A phenylalanine on a helix, with leucines and polar side chains around it, marks this binding site on UPF0146 protein DRN47_06300 from the TACK group. The binder is a nanobody. Every structure and every shift in binding described here comes from computation, and none has been checked by experiment.

Target sequence: MTNSSFYKELALFIFQNFRNAKKIIELGVGFSPQTAIKLRQLLPRIEIIVVDKNPEALKGLDSYGLKAVQDDLFNPKLEIYRSTDLLYSIHPPLELIEPMKNLAERVKALLLIKPLSEDAYFYGFYKWKQVKLSPCTLYLWRNE

Starting nanobody: EVQLVESGGGLVQAGGSLRLSCVASGIILSDSVNAWYRQPPGNERDWVATIYDDATLYADSVKGRFTVSRDNAKNTLYLQMNSLEPEDTATYYCWDFLEDIWGQGTLVTVSS

Structure prediction before any mutation:
Amino acid sequence: MTNSSFYKELALFIFQNFRNAKKIIELGVGFSPQTAIKLRQLLPRIEIIVVDKNPEALKGLDSYGLKAVQDDLFNPKLEIYRSTDLLYSIHPPLELIEPMKNLAERVKALLLIKPLSEDAYFYGFYKWKQVKLSPCTLYLWRNE
Amino acid sequence: EVQLVESGGGLVQAGGSLRLSCVASGIILSDSVNAWYRQPPGNERDWVATIYDDATLYADSVKGRFTVSRDNAKNTLYLQMNSLEPEDTATYYCWDFLEDIWGQGTLVTVSS
């Protein structure tokens, strides 16, 4: 279960660990852009992109200084993701986790996922690094 | 009650210096990320500088001229502004990340 403080804590974690990044992308932002919005406040100098296939989820997000881009992660337009330091996703659909991993590998980006609790068991995250952000566990995929 | 109060603004000639202060009450600044923003007349609010623990970040337009710092004992955020230019004329605001609050602002006017 994700409470309202989680988005703030994730934004702070990303800031602390990626403050020198030039480009960060949230995959599958949905209707919960709170982490990206707070991260924009913390990192005003970098490019922050939010991606979703549903254009309704993207409405108005540019007013927060975010670049909102429509894309289908089953068939991603790689140009969007080139030179990205960090890709992250909050509660992605289970079937998108492997496509997201493949995308991260192709563009040599780090990938950080907060899964739904049940999906962590089903996907397993074999060879992923676990990252504690109490009370939650995040999973980090490092290329190679 | 959580509050940020800026002070130290005023009229200064180009090339001069000012030090802005932001006193916090109801929160502990050192537990958070703090920043200075500025709003030039008729323009949107622009980021100036950020401080967290031992790290500082600056907008390119002020790097080398402005210094952000904190005095944890006084729970106060500072902005030392040197080599001021007319383009630095703005209302300066302090901001706290954890509470997501802003001060009321202090006006800085740099005359040529």

Numbering runs sequentially along each chain, without an antibody scheme, and that phenylalanine is the target's F15. Each design mutates the working design, the best so far.

## Design 1: V33I

What does one extra carbon in CDR1, V33I, do?

Result: Predicted affinity falls. V33 rests against the target's F15 and L42, whereas the isoleucine variant cannot be placed reliably. Both residues are hydrophobic, so space may be the limit.

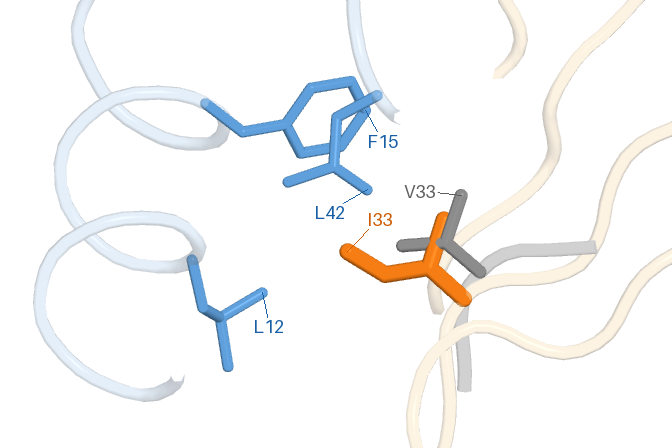
V33I, with the old side chain gray, the new one orange, and target residues L12, F15 and L42 blue. These views use one predicted model apiece and draw its polar contacts as dashes; only those that persist from model to model count as bonds in the text.

## Design 2: Y52K

How does Y52K, trading a CDR2 ring for a positive charge, fare?

Result: It is predicted to be damaging. Y52 lies against the target's F15 and Q16 and hydrogen-bonds to Q16. With lysine the binding mode is uncertain, perhaps because a flexible chain cannot replace that flat surface.

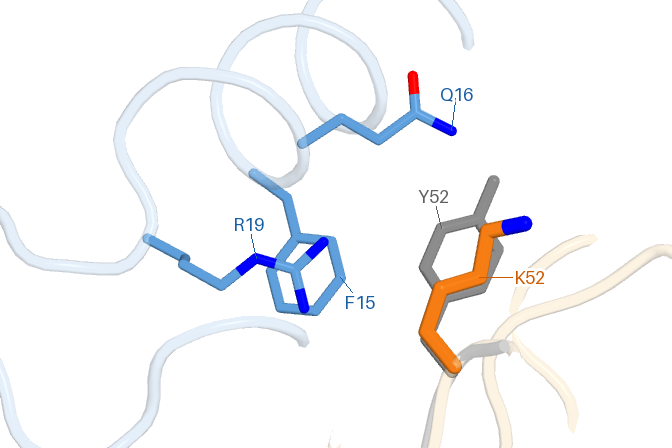
Y52K beside target residues F15, Q16 and R19.

## Design 3: D100H

What follows when D100H replaces an acid in CDR3?

Result: Predicted affinity drops. D100 hydrogen-bonds to the target's Q41. Histidine is bulkier and lacks the negative charge, and either could explain why no dependable complex emerges.

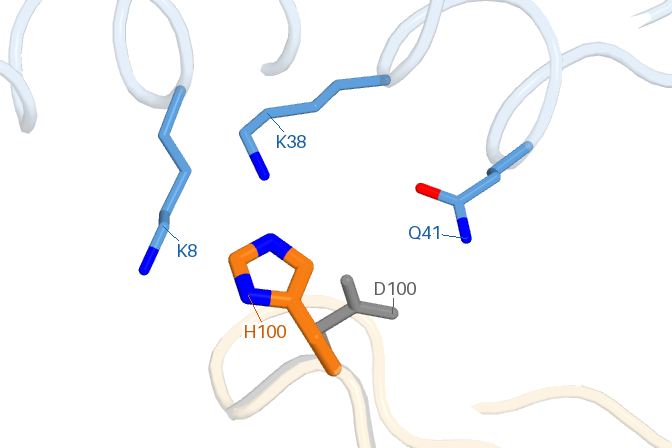
D100H laid onto the earlier pose, with target residues K8, K38 and Q41.

## Design 4: W95Q

Can glutamine stand in for CDR3's tryptophan, as W95Q?

Result: The mutation is predicted to be damaging. W95 presses against the target's Q41, and without it the nanobody's position is unclear. The broad ring probably supplies packing that glutamine cannot.

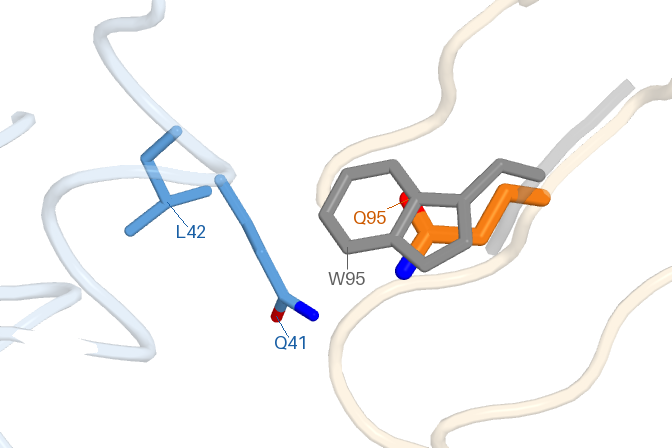
W95Q near target residues Q41 and L42.

## Design 5: F97Y and D100N

What if CDR3 gains a hydroxyl through F97Y and loses a charge through D100N?

Result: Together they lower predicted affinity. F97 touches the target's K8, K38 and L42, while D100 bonds to its Q41. The variant has no trustworthy placement, and this design alone cannot apportion blame.

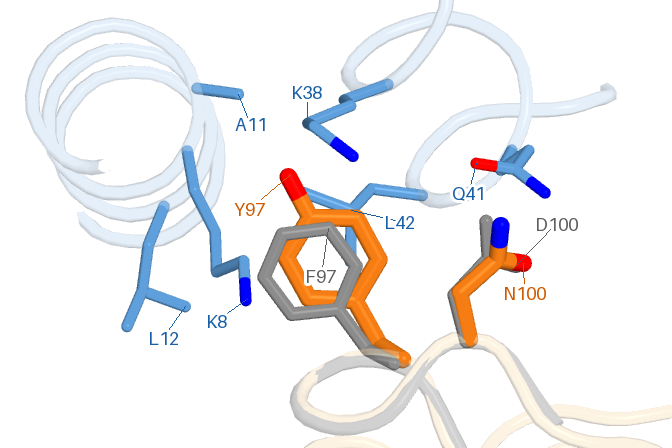
F97Y and D100N laid onto the earlier pose, with target residues including K8, K38, Q41 and L42.

## Design 6: V33Y

Would V33Y suit a position facing the target's aromatic F15?

Result: Predicted affinity falls. Valine's contacts with target F15 and L42 give way to an unresolved interface. As with isoleucine, crowding is a plausible cause. The starting nanobody remains the working design.

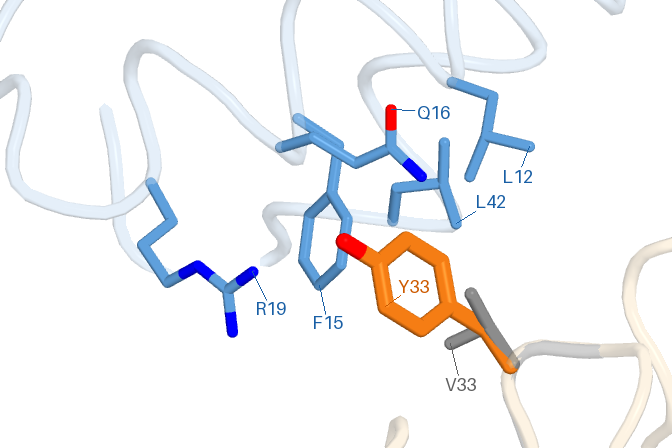
V33Y laid onto the earlier pose, with target residues including L12, F15 and L42.

## Design 7: F97Y

What does F97Y do by itself?

Result: It is predicted to be advantageous and enters the working design. The ring keeps its contacts with the target's K8 and L42, here meets L12 in place of K38, and adds a hydrogen bond to the K8 backbone. The hydroxyl seems to anchor a ring that already fits. This also implicates D100N in Design 5.

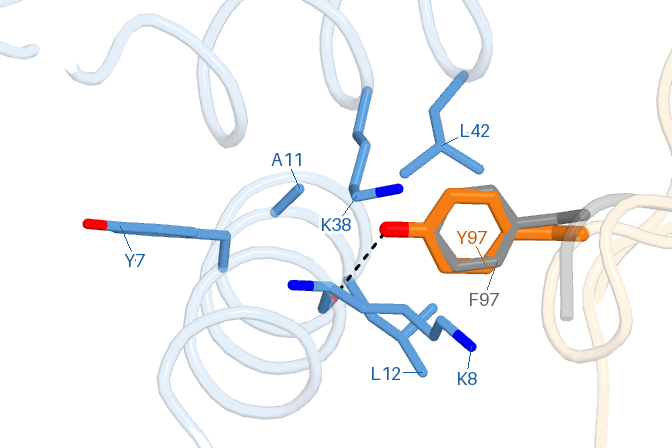
F97Y among target residues including K8, L12, K38 and L42.

## Design 8: D54L

Does it matter if D54L makes a CDR2 position hydrophobic?

Result: The mutation is predicted to be tolerated, with about the same affinity, and is not kept. Neither side chain makes lasting contact with the target, which probably explains the indifference.

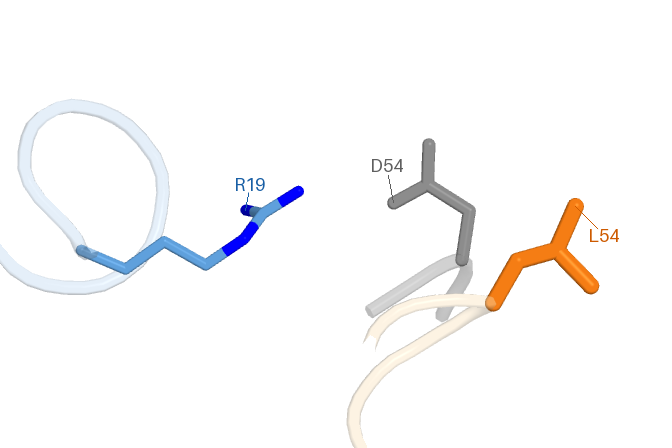
D54L shown with target residue R19.

## Design 9: D53E and A59P

How about a longer acid, D53E, together with a stiffer backbone, A59P, in CDR2?

Result: Predicted affinity rises, and both mutations carry forward. Neither original residue steadily contacts the target; afterwards E53 still does not, and P59 only grazes the target's R45. That arginine switches its salt bridge from the nanobody's framework D60 to D46. A small repositioning may be involved, but neither mutation can be credited separately.

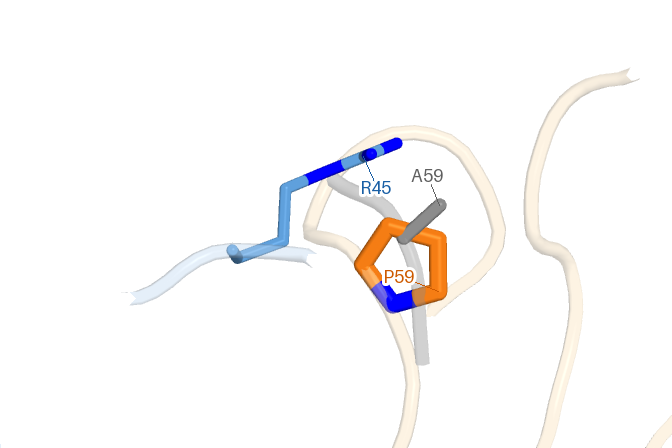
A59P beside target residue R45.

## Design 10: Y52M and P59L

What happens with two flexible hydrophobic residues in CDR2, Y52M and P59L?

Result: Predicted affinity falls sharply. Y52 engages the target's F15 and Q16 and P59 brushes R45, but the variant finds no convincing arrangement. Losing the ring and its hydrogen bond is a likely cause, given Y52K, though P59L may contribute.

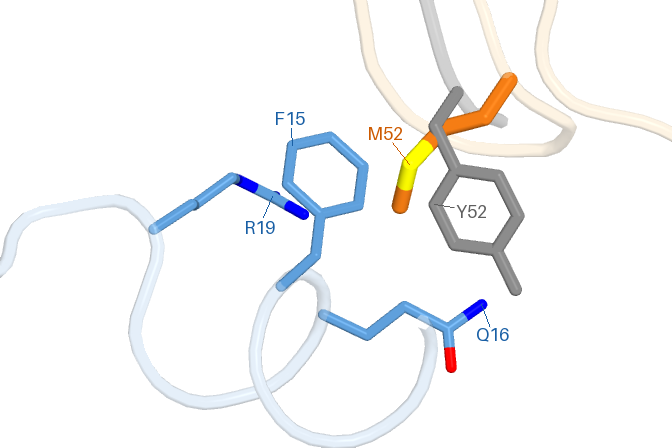
Y52M with target residues F15, Q16 and R19.

## Design 11: Y97F

With CDR2 now altered, what is the effect of reverting through Y97F?

Result: The reversal is predicted to be damaging. Either ring contacts the target's K8, K38 and L42, but phenylalanine cannot bond to the K8 backbone. Elsewhere, nanobody D100 regains its bond to target Q41, and nanobody A55 loses contact with target R19. Both directions of this swap suggest that the hydroxyl matters, and Y97 stays.

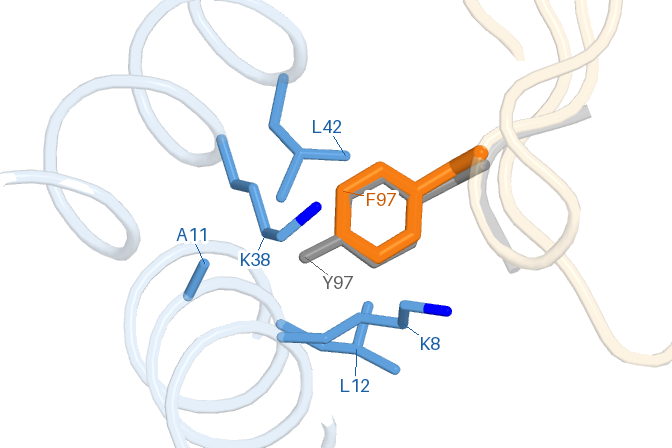
Y97F among target residues K8, A11, L12, K38 and L42.

## Design 12: D100N

What does D100N, from acid to amide, do alone?

Result: It is predicted to be severely damaging. In the working design D100 only skims the target's Q41, yet with asparagine the whole complex becomes uncertain. The contacts do not explain so large a loss; the charge may matter indirectly.

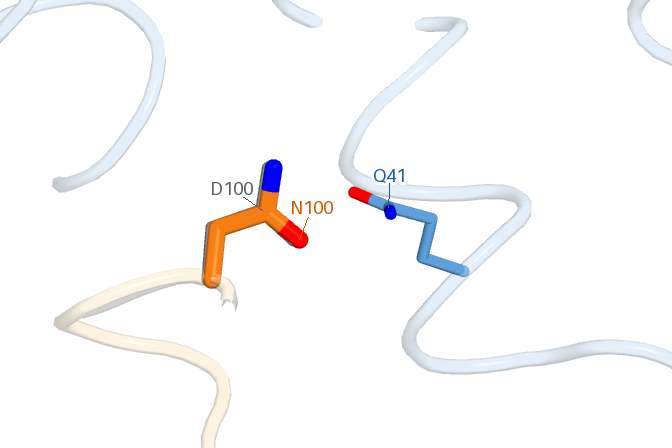
D100N laid onto the earlier pose, with target residue Q41.

## Design 13: A55T

How does CDR2 respond to a small polar side chain, A55T?

Result: Predicted affinity rises, and T55 joins the working design. Alanine already touches the target's R19; threonine keeps that contact and adds a hydrogen bond. Its oxygen probably gives arginine a partner that a methyl group cannot offer.

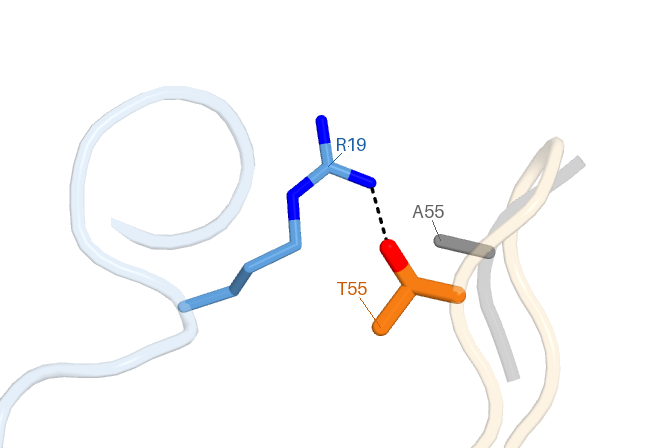
A55T beside target residue R19.

## Design 14: Y97H and L98R

What comes of making CDR3 more polar with Y97H and L98R?

Result: Predicted affinity drops steeply. Y97 nestles among the target's K8, L12, K38 and L42, and the L98 backbone hydrogen-bonds to K8. The variant cannot be positioned with confidence. Histidine may not reach the K8 backbone, and arginine may repel the target's lysines, but the effects are not separated.

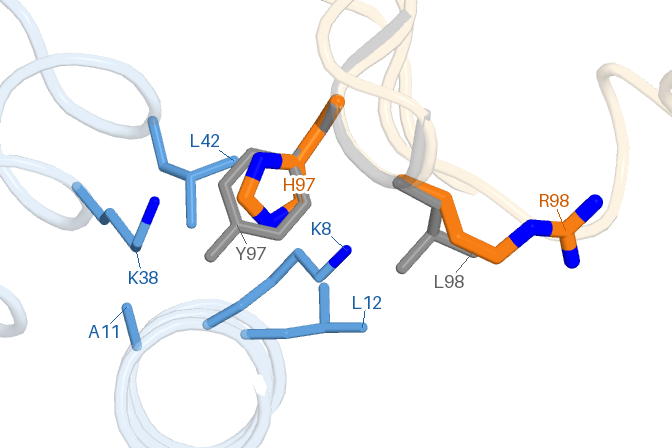
Y97H and L98R laid onto the earlier pose, with target residues including K8, L12, K38 and L42.

## Design 15: V33I

How does V33I fare in the present working design?

Result: It is predicted to be strongly damaging. Valine still meets the target's F15 and L42, and isoleucine again leaves the binding mode unsettled. The mutations elsewhere apparently make no extra room here.

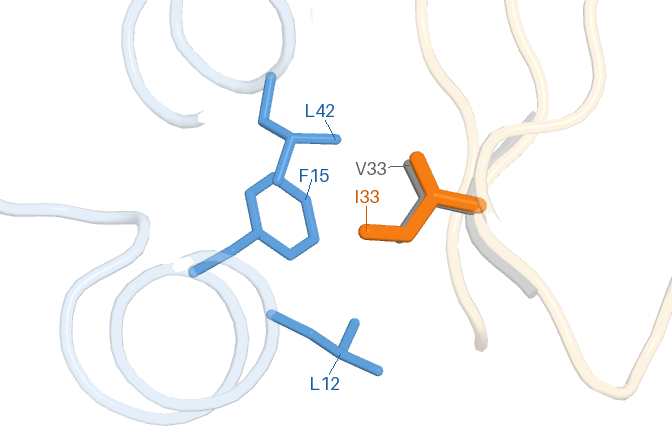
V33I with target residues L12, F15 and L42.

## What this target wants

The best design overall is Design 13, which carries D53E, A55T, A59P and F97Y and is predicted to bind far better than the start.

Final sequence: EVQLVESGGGLVQAGGSLRLSCVASGIILSDSVNAWYRQPPGNERDWVATIYEDTTLYPDSVKGRFTVSRDNAKNTLYLQMNSLEPEDTATYYCWDYLEDIWGQGTLVTVSS

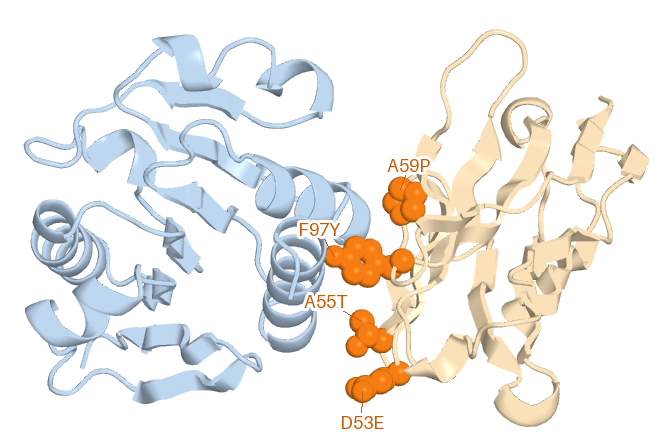
The final complex, with the target pale blue, the nanobody pale orange and the mutated side chains as orange spheres.

In this confidently modelled interface, nanobody V33, Y52 and L57 gather around the target's F15. The predictions favor compact valine at 33 and tyrosine at 52, which also hydrogen-bonds to target Q16. In CDR3 they favor a broad ring at 95 against target Q41, and tyrosine at 97, which joins packing on the target's leucines with a bond to its K8 backbone.

The target's arginines take both polar partners and packing. R19 hydrogen-bonds to nanobody T55 and, in the final model, forms a salt bridge with E53. Target R45 pairs with framework D46 and lies against W47.

The predictions argue against enlarging nanobody residue 33, giving up the rings at 52 and 95, or dropping the hydroxyl at 97. They also favor keeping aspartate at 100, however little it appears to touch the target.